Mutations in a minibinder against a MADF domain-containing protein

The target is a MADF domain-containing protein from Cyphomyrmex costatus.

Target sequence: MTKTVKSGGKQIENEYNEKLIAAVQERPPLYDCRLPLKSRNNLKKEALWKEVANIVQGDDDCDRVRKRWTQLRDSYVKARRKKRQYIPSGSAAAAADELKNTKFSFTWFNQLQFLDDVLQQVP

Starting minibinder sequence: SDDDDEEIDLAEILRLAKERLRGKISEEDLEDILDALEDFYWLNGGRPWTKSEANRLIDKFEREFKDDD

Computed backbone of the complex, before any changes:
Amino acid sequence: MTKTVKSGGKQIENEYNEKLIAAVQERPPLYDCRLPLKSRNNLKKEALWKEVANIVQGDDDCDRVRKRWTQLRDSYVKARRKKRQYIPSGSAAAAADELKNTKFSFTWFNQLQFLDDVLQQVP
Amino acid sequence: SDDDDEEIDLAEILRLAKERLRGKISEEDLEDILDALEDFYWLNGGRPWTKSEANRLIDKFEREFKDDD
């Protein structure tokens, strides 16, 4: 028998985001702009988004999964840009205090690192 | 020139593509180009583009679809 694990709302949201990230990673036309435009057309992308909605939500409602993916991708790109622009040397005491107060640690940063290959083509 | 240096947001990029391409390519191909422009915008960190950058990418995508006819 499959064990049913009762979890709080936070655990359910984390599982949603983990499933979403994994499902998108397995479907490169949804994120890889290096692919030819014809392999990434709207008909093909819509079919892939329906698969993602089924995996994550158990339905065909693509709007919610697309919106959440956009939010996760945007947050990753912003976090990645800040880490590349930030110079952590020189002001150790101020930097340590600022890190404590502005904990800019994006929860899903490690799971989204597969996007780095696509982002490297942008100067 | 001032026009080429003007920063435009995603909404203006999409409007520019619609104005340039409607009637020149199919509506399905136009939608594909609009989606590709949005992908490039966000993968480039969501920074504003110049109008010159937008027009060059629109030109590139237009050539890709015209060569298939």
């Amino acid at each position: 028998m499959t064990k049913t694990v009762k979890s709080g709302g936070k655990q359910i949201e984390n599982e949603y985001n983990e499933k979403l990230i994994a499902a998108v990673q397995e479907r490169p036309p949804l994120y890889d702009c290096r692919l030819p435009l014809k392999s990434r057309n709207n008909l093909k992308k819509e079919a892939l988004w329906k698969e993602v909605a089924n995996i994550v939500q158990g339905d065909d409602d693509c709007d919610r999964v697309r919106k959440r993916w956009t939010q996760l991708r945007d947050s990753y790109v912003k976090a990645r840009r800040k880490k590349r622009q930030y110079i952590p040397s020189g002001s150790a005491a101020a930097a340590a205090d600022e890190l404590k107060n502005t904990k800019f640690s994006f929860t899903w940063f490690n799971q989204l690192q597969f996007l780095d290959d696509v982002l490297q083509q942008v100067p | 020139s001032d026009d080429d240096d003007e920063e435009i947001d995603l909404a203006e990029i999409l409007r520019l593509a619609k104005e340039r391409l409607r009637g020149k390519i199919s509506e399905e191909d136009l939608e594909d180009i609009l989606d590709a422009l949005e992908d490039f915008y966000w993968l480039n960190g969501g920074r504003p583009w110049t109008k010159s950058e937008a027009n060059r990418l629109i030109d590139k995508f237009e050539r890709e679809f015209k060569d298939d006819d």

All structures and binding effects described here are computed predictions, not laboratory measurements.

The first variant changes the binder's D to W at position 39, W to D at 42, L to E at 43 and N to Y at 44, all in helix 2. Its parent, the starting design, has no reliable placement on the target, so the original contacts are unknown. When binding is assessed, the variant is predicted to bind less strongly than the parent. It cannot be placed either, leaving the loss unexplained.

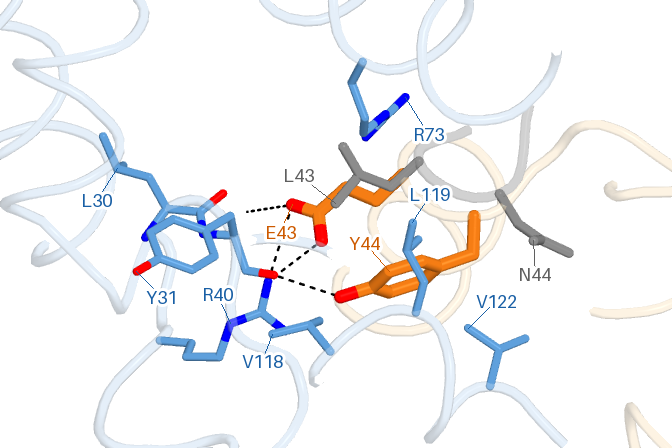
L to E at position 43 and N to Y at 44, with the old binder laid onto the new pose, old side chains in gray, new ones in orange, and target residues including Y31, R73 and L119 in blue. Dashes in these pictures mark polar contacts in a single prediction; some don't hold up in repeat predictions, and the text doesn't count them.

The starting design next receives E to D at position 31 and D to Q at 39 in helix 2, G to Q at 46 in the following loop, and F to L at 61 in helix 3. This variant is expected to bind less strongly. Its placement is also uncertain, so no contact accounts for the result.

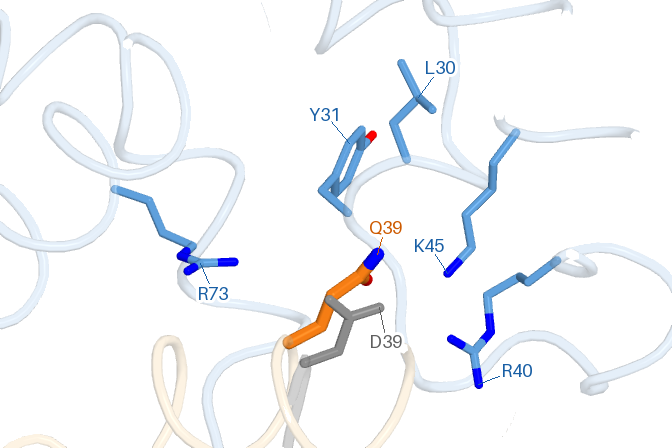
D to Q at position 39, with target residues including R40, K45 and R73.

Another variant of the starting design combines F to V at position 40 in helix 2 with F to Y at 61 in helix 3. The predicted affinity exceeds that of the parent, and this variant becomes the new parent. The binder now has a defined position, with V40 against target C33 and Y61 against target L37. The smaller valine may let helix 2 settle closer, while tyrosine may suit a partly exposed site, but neither mutation is tested alone.

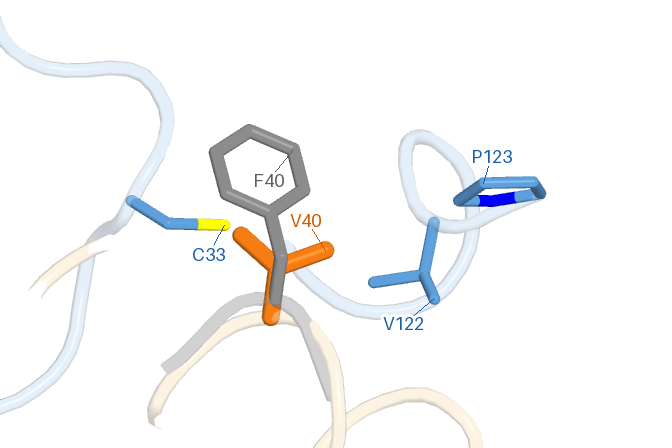
F to V at position 40, with target C33, V122 and P123.

R to A at position 47 removes a loop charge near the similarly charged target R81, and Y to K at 61 replaces the ring resting on target L37. Under this pair, predicted affinity goes down sharply. The binder no longer docks reliably. Relieving repulsion would ordinarily help, so the loss of aromatic packing is the likelier cause, although the arginine may also matter.

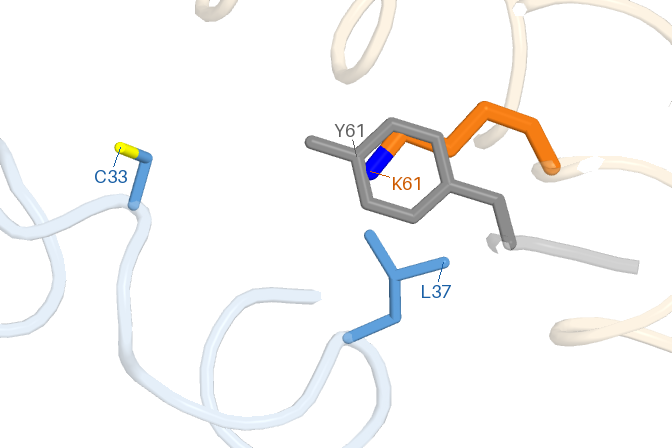
Y to K at position 61, with target C33 and L37.

W to A at position 42 removes a large helix 2 side chain that only grazes target R73, D74 and V77. In the prediction, the variant binds about as strongly as the parent, which is retained. Alanine grazes the same residues, suggesting that the indole ring contributes little.

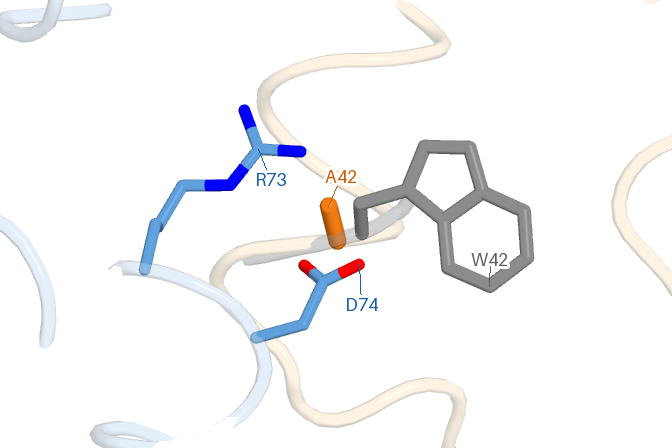
W to A at position 42, with target R73 and D74.

N to Y at position 44 is paired with F to W at 65 in helix 3. The parent's N44 lies against target V122 and hydrogen-bonds through its backbone to target R81, while its F65 contacts target L37 and K38. The variant is expected to bind less strongly and is set aside. Its placement becomes uncertain, perhaps because one or both larger side chains do not fit.

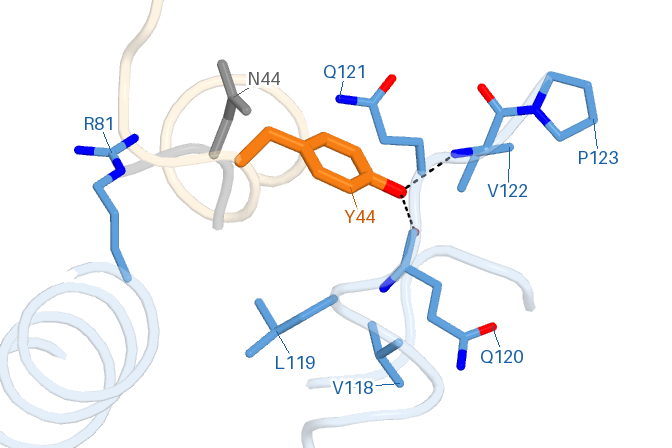
N to Y at position 44, with target residues including R81, L119 and V122.

F to I at position 65 exchanges the ring on target L37 and K38 for a branched aliphatic group. The computed affinity exceeds that of the parent, and the mutation is carried forward. I65 keeps only the contact with target L37; elsewhere, binder V40 gains target P123 and binder D39 loses its salt bridge to target K45. A compact hydrophobic residue may allow the binder to seat better.

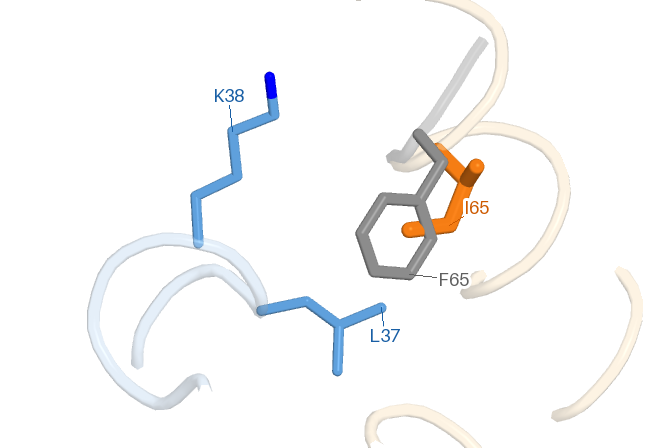
F to I at position 65, with target L37 and K38.

K to L at position 66 alters the neighbouring helix 3 residue, which has no persistent contact with the target. Predicted affinity holds roughly steady, and the parent stays. Leucine also makes no lasting contact, which probably explains the indifference.

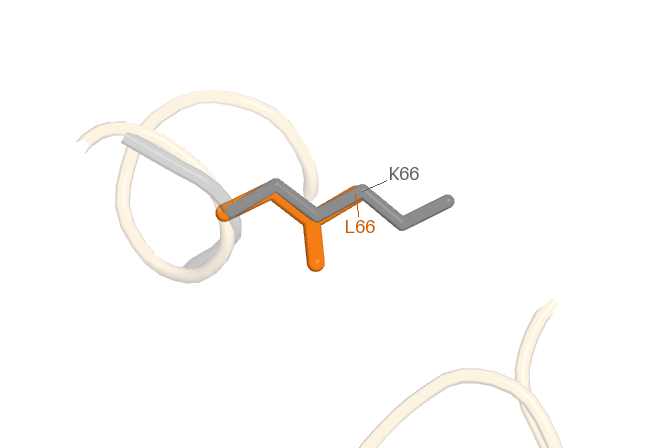
K to L at position 66, with no target residue near enough to draw.

The next variant combines I to L at position 25 and G to R at 46, both in loops, with W to A at 42 and E to Q at 53 in helix 3. Of the old residues, only W42 reaches the target, lightly touching its R73, D74 and V77. The variant is modelled to bind more strongly than the parent, and all four mutations are kept. Binder R46 forms a salt bridge with target D74, despite lying near target R73, and binder D39 regains target K45. L25 and Q53 stay off the interface, and A42 remains marginal. The new charge pair is therefore a plausible cause, though it is not isolated.

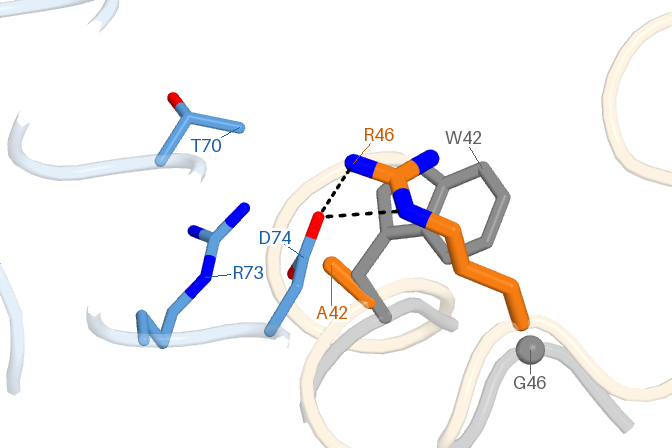
W to A at position 42 and G to R at 46, with target T70, R73 and D74.

D to Y at position 32 in helix 2 comes with L to V at 43, R to E at 47 and I to F at 65. In the parent, D32 contacts target N41 and hydrogen-bonds to target N42, while L43 nestles among target C33, R73, L119 and V122. Binder R47 lies near target R81, and I65 rests on target L37. The variant is expected to bind far less strongly and is discarded. No dependable docking remains. Shortening L43 and undoing the favorable change at 65 may both contribute, but the four effects cannot be separated.

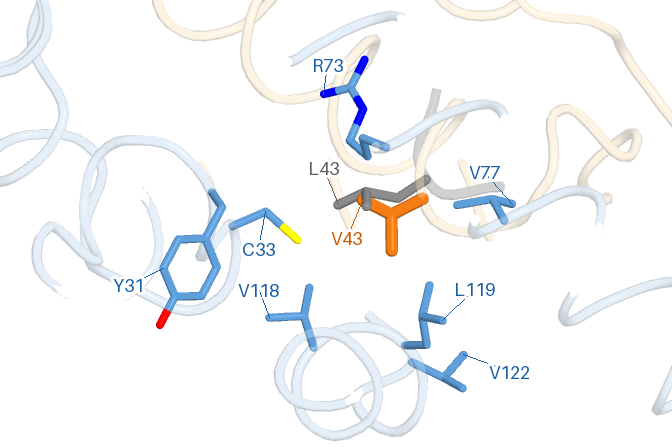
L to V at position 43, with target residues including C33, R73, L119 and V122.

Helix 2 then takes I to R at position 33, D to E at 39 and N to D at 44, alongside D to E at 69 at the C-terminus. Binder D39 forms salt bridges with target R40, K45 and R73, and N44 lies against target V122; I33 and D69 merely brush target L37 and K38, respectively. The predicted affinity trails that of the parent by a wide margin. The complex becomes poorly defined. A longer acid might fit the basic cluster badly, or arginine might be unwelcome beside target L37, but both ideas are conjecture.

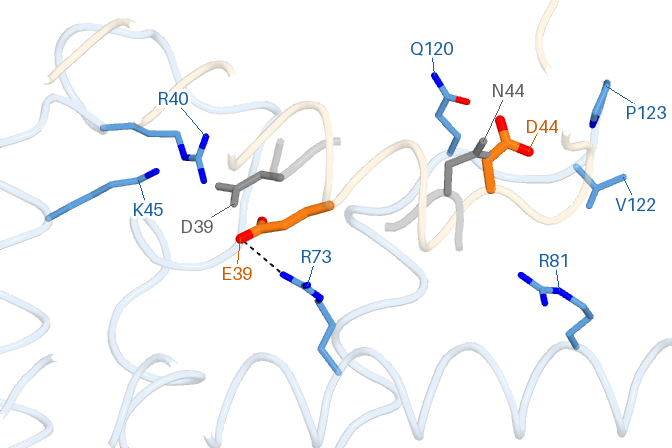
D to E at position 39 and N to D at 44, with target residues including R40, K45, R73 and R81.

D to I at position 32 removes the acid that contacts target N41 and N42, while R to K at 47 preserves the positive charge near target R81. Under these mutations, computed affinity holds about steady, and neither is adopted. I32 trades the hydrogen bonds for packing against target L37 and N41. Binder D29 and D35 gain salt bridges to target K38 and K45, respectively, while binder D39 loses target K45 and L43 loses target C33. These and other shifts appear to cancel out.

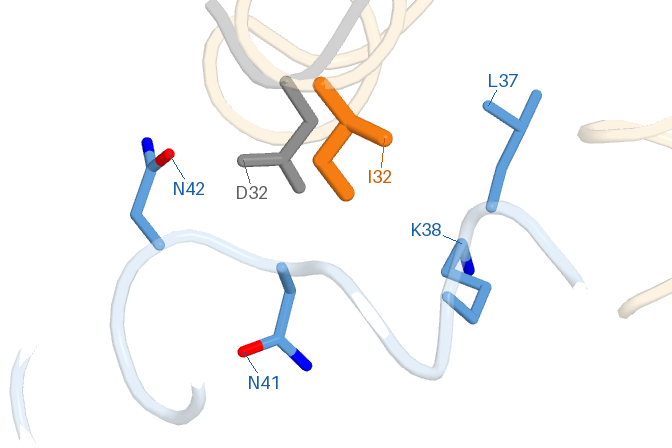
D to I at position 32, with target L37, K38, N41 and N42.

A to I at position 36 enlarges a helix 2 residue that skims target L37, and L to Q at 43 puts a polar group among target C33, R73, L119 and V122. On assessment, the variant is predicted to bind less strongly than the parent. I36 packs against target C33 and L37. Q43 hydrogen-bonds to the backbone of target Y31 but keeps only L119 of its packing partners, and binder D39 loses its bridge to target R73. The new contacts probably fail to repay the loss of a buried leucine, although I36 could share the responsibility.

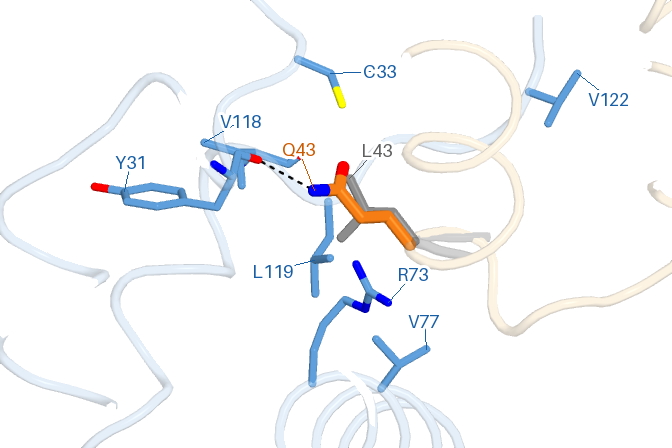
L to Q at position 43, with target residues including Y31, C33, R73 and L119.

E to F at position 31 and D to Q at 69 remove acids in glancing contact with target N42 and K38, respectively. The variant is expected to bind more strongly and becomes the parent. Neither new residue holds a contact with the target. Binder D35 gains a salt bridge to target K45, while D32 and D35 each give up hydrogen bonding to target N42, although D32 still bonds to its backbone. These indirect changes do not clearly explain the gain.

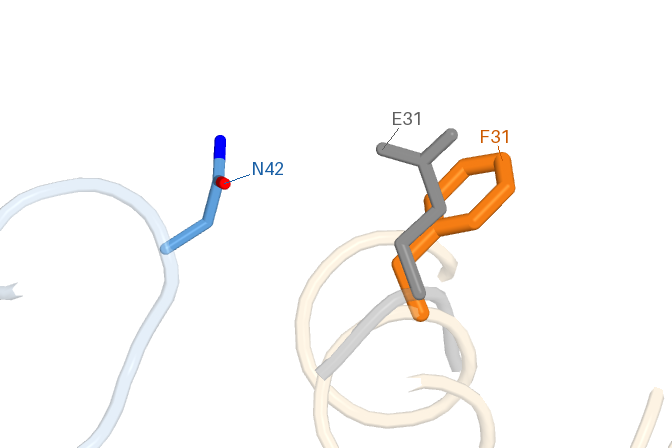
E to F at position 31, with target N42.

I to V at position 33 trims a residue at the edge of target L37, and D to S at 35 removes the acid now paired with target K45. The modelled affinity roughly equals that of the parent, which is retained. V33 still brushes target L37, and S35 only grazes target K45, so this salt bridge seems dispensable.

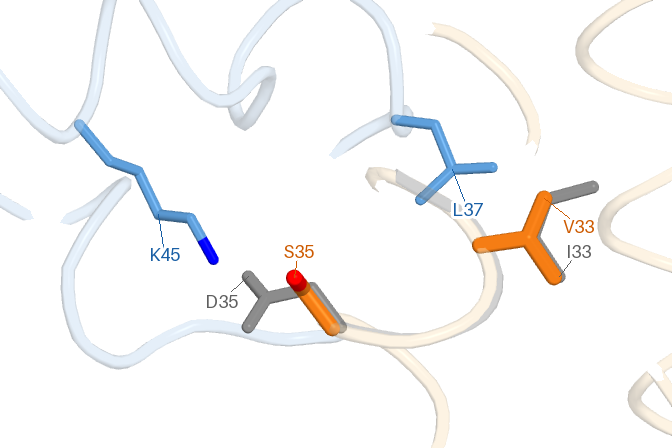
D to S at position 35 and I to V at 33, with target L37 and K45.

D to E at position 3, in the N-terminal loop, is combined with K to L at 66; neither old residue engages the target consistently. Predicted affinity is essentially unchanged, and the parent stays. The replacements likewise remain outside the interface, presumably leaving it undisturbed.

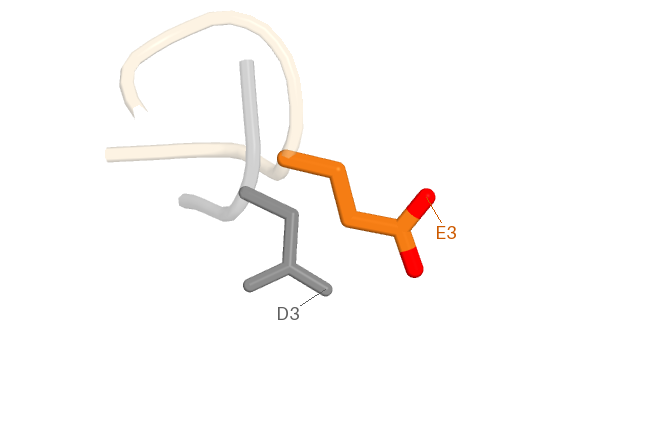
D to E at position 3, with no target residue within drawing range.

S to R at position 52 adds a charge at a helix 3 site with no stable target contact. The variant is computed to bind about as strongly as the parent and is not taken up. The arginine finds no lasting partner on the target, the likely reason it makes little difference.

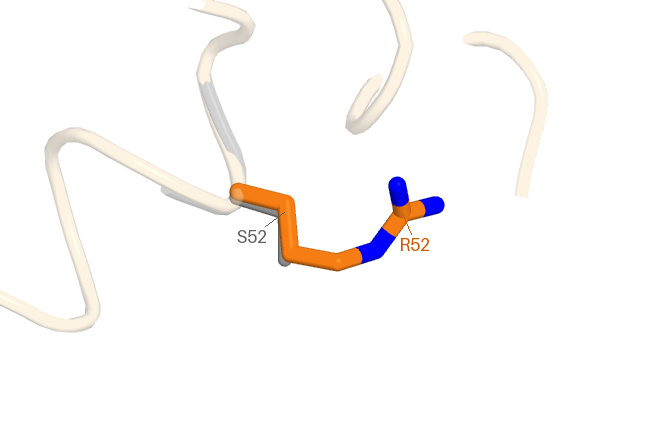
S to R at position 52, with no target residue close enough to show.

E to A at position 28 changes a helix 2 residue without a regular target partner, and N to H at 44 changes the residue whose backbone bonds to target R81. The variant is expected to bind less strongly and is not kept. A28 stays out of contact, while H44 lies against target L119 and P123 and hydrogen-bonds to the backbone of target Q121. Meanwhile, binder L43 loses target C33, and R46 leaves target D74 for the like-charged R81. Histidine may gain its contacts by drawing the adjacent loop out of a better arrangement, though it is not tested alone.

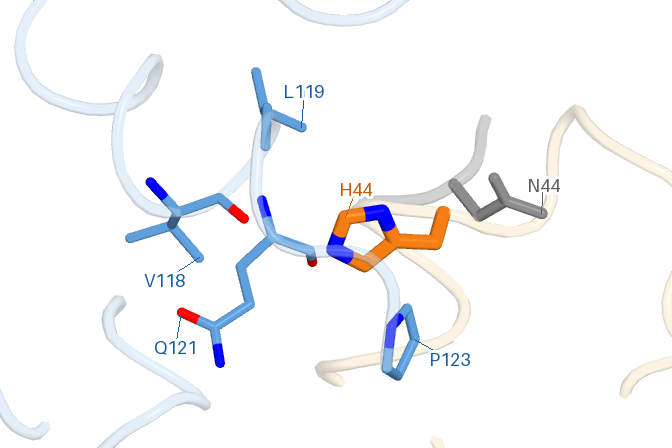
N to H at position 44, with target V118, L119, Q121 and P123.

The best design overall is the variant that introduces F31 and Q69, and it inherits L25, V40, A42, R46, Q53, Y61 and I65. It has a confidently modelled interface and is predicted to bind far more strongly than the starting design.

Final sequence: SDDDDEEIDLAEILRLAKERLRGKLSEEDLFDILDALEDVYALNGRRPWTKSQANRLIDKYEREIKDDQ

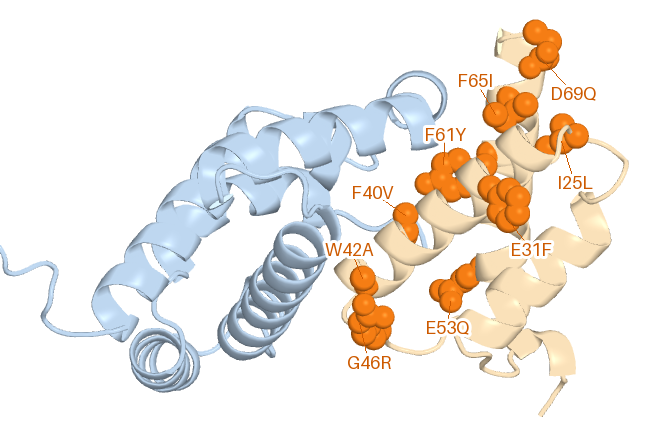
The whole final complex, with the target in pale blue, the binder in pale orange and side chains that differ from the start as orange spheres.

Against this target, the predictions favor a binder that combines compact hydrophobic packing with well-placed charges. On helix 2, they favor aspartate at 39 facing target R40, K45 and R73, valine at 40 against target C33 and P123, and leucine at 43 among target C33, R73 and L119. Asparagine at 44 bonds through its backbone to target R81, against which binder R47 also lies, and arginine at 46 pairs with target D74. Helix 3 gathers around target L37, using tyrosine at 61, isoleucine in preference to phenylalanine at 65, and the unvaried E64, which also contacts target P36. Binder D32 and D35 add polar contacts but appear replaceable, and positions 3, 42, 52 and 66 tolerate the changes tried.

The predictions disfavor variants that replace binder D39, shorten L43 or make it polar, put a ring or an acid at 44, remove the aromatic ring at 61, or add bulk at 65. Most of these cautions come from combined mutations, so they are less certain for any single position.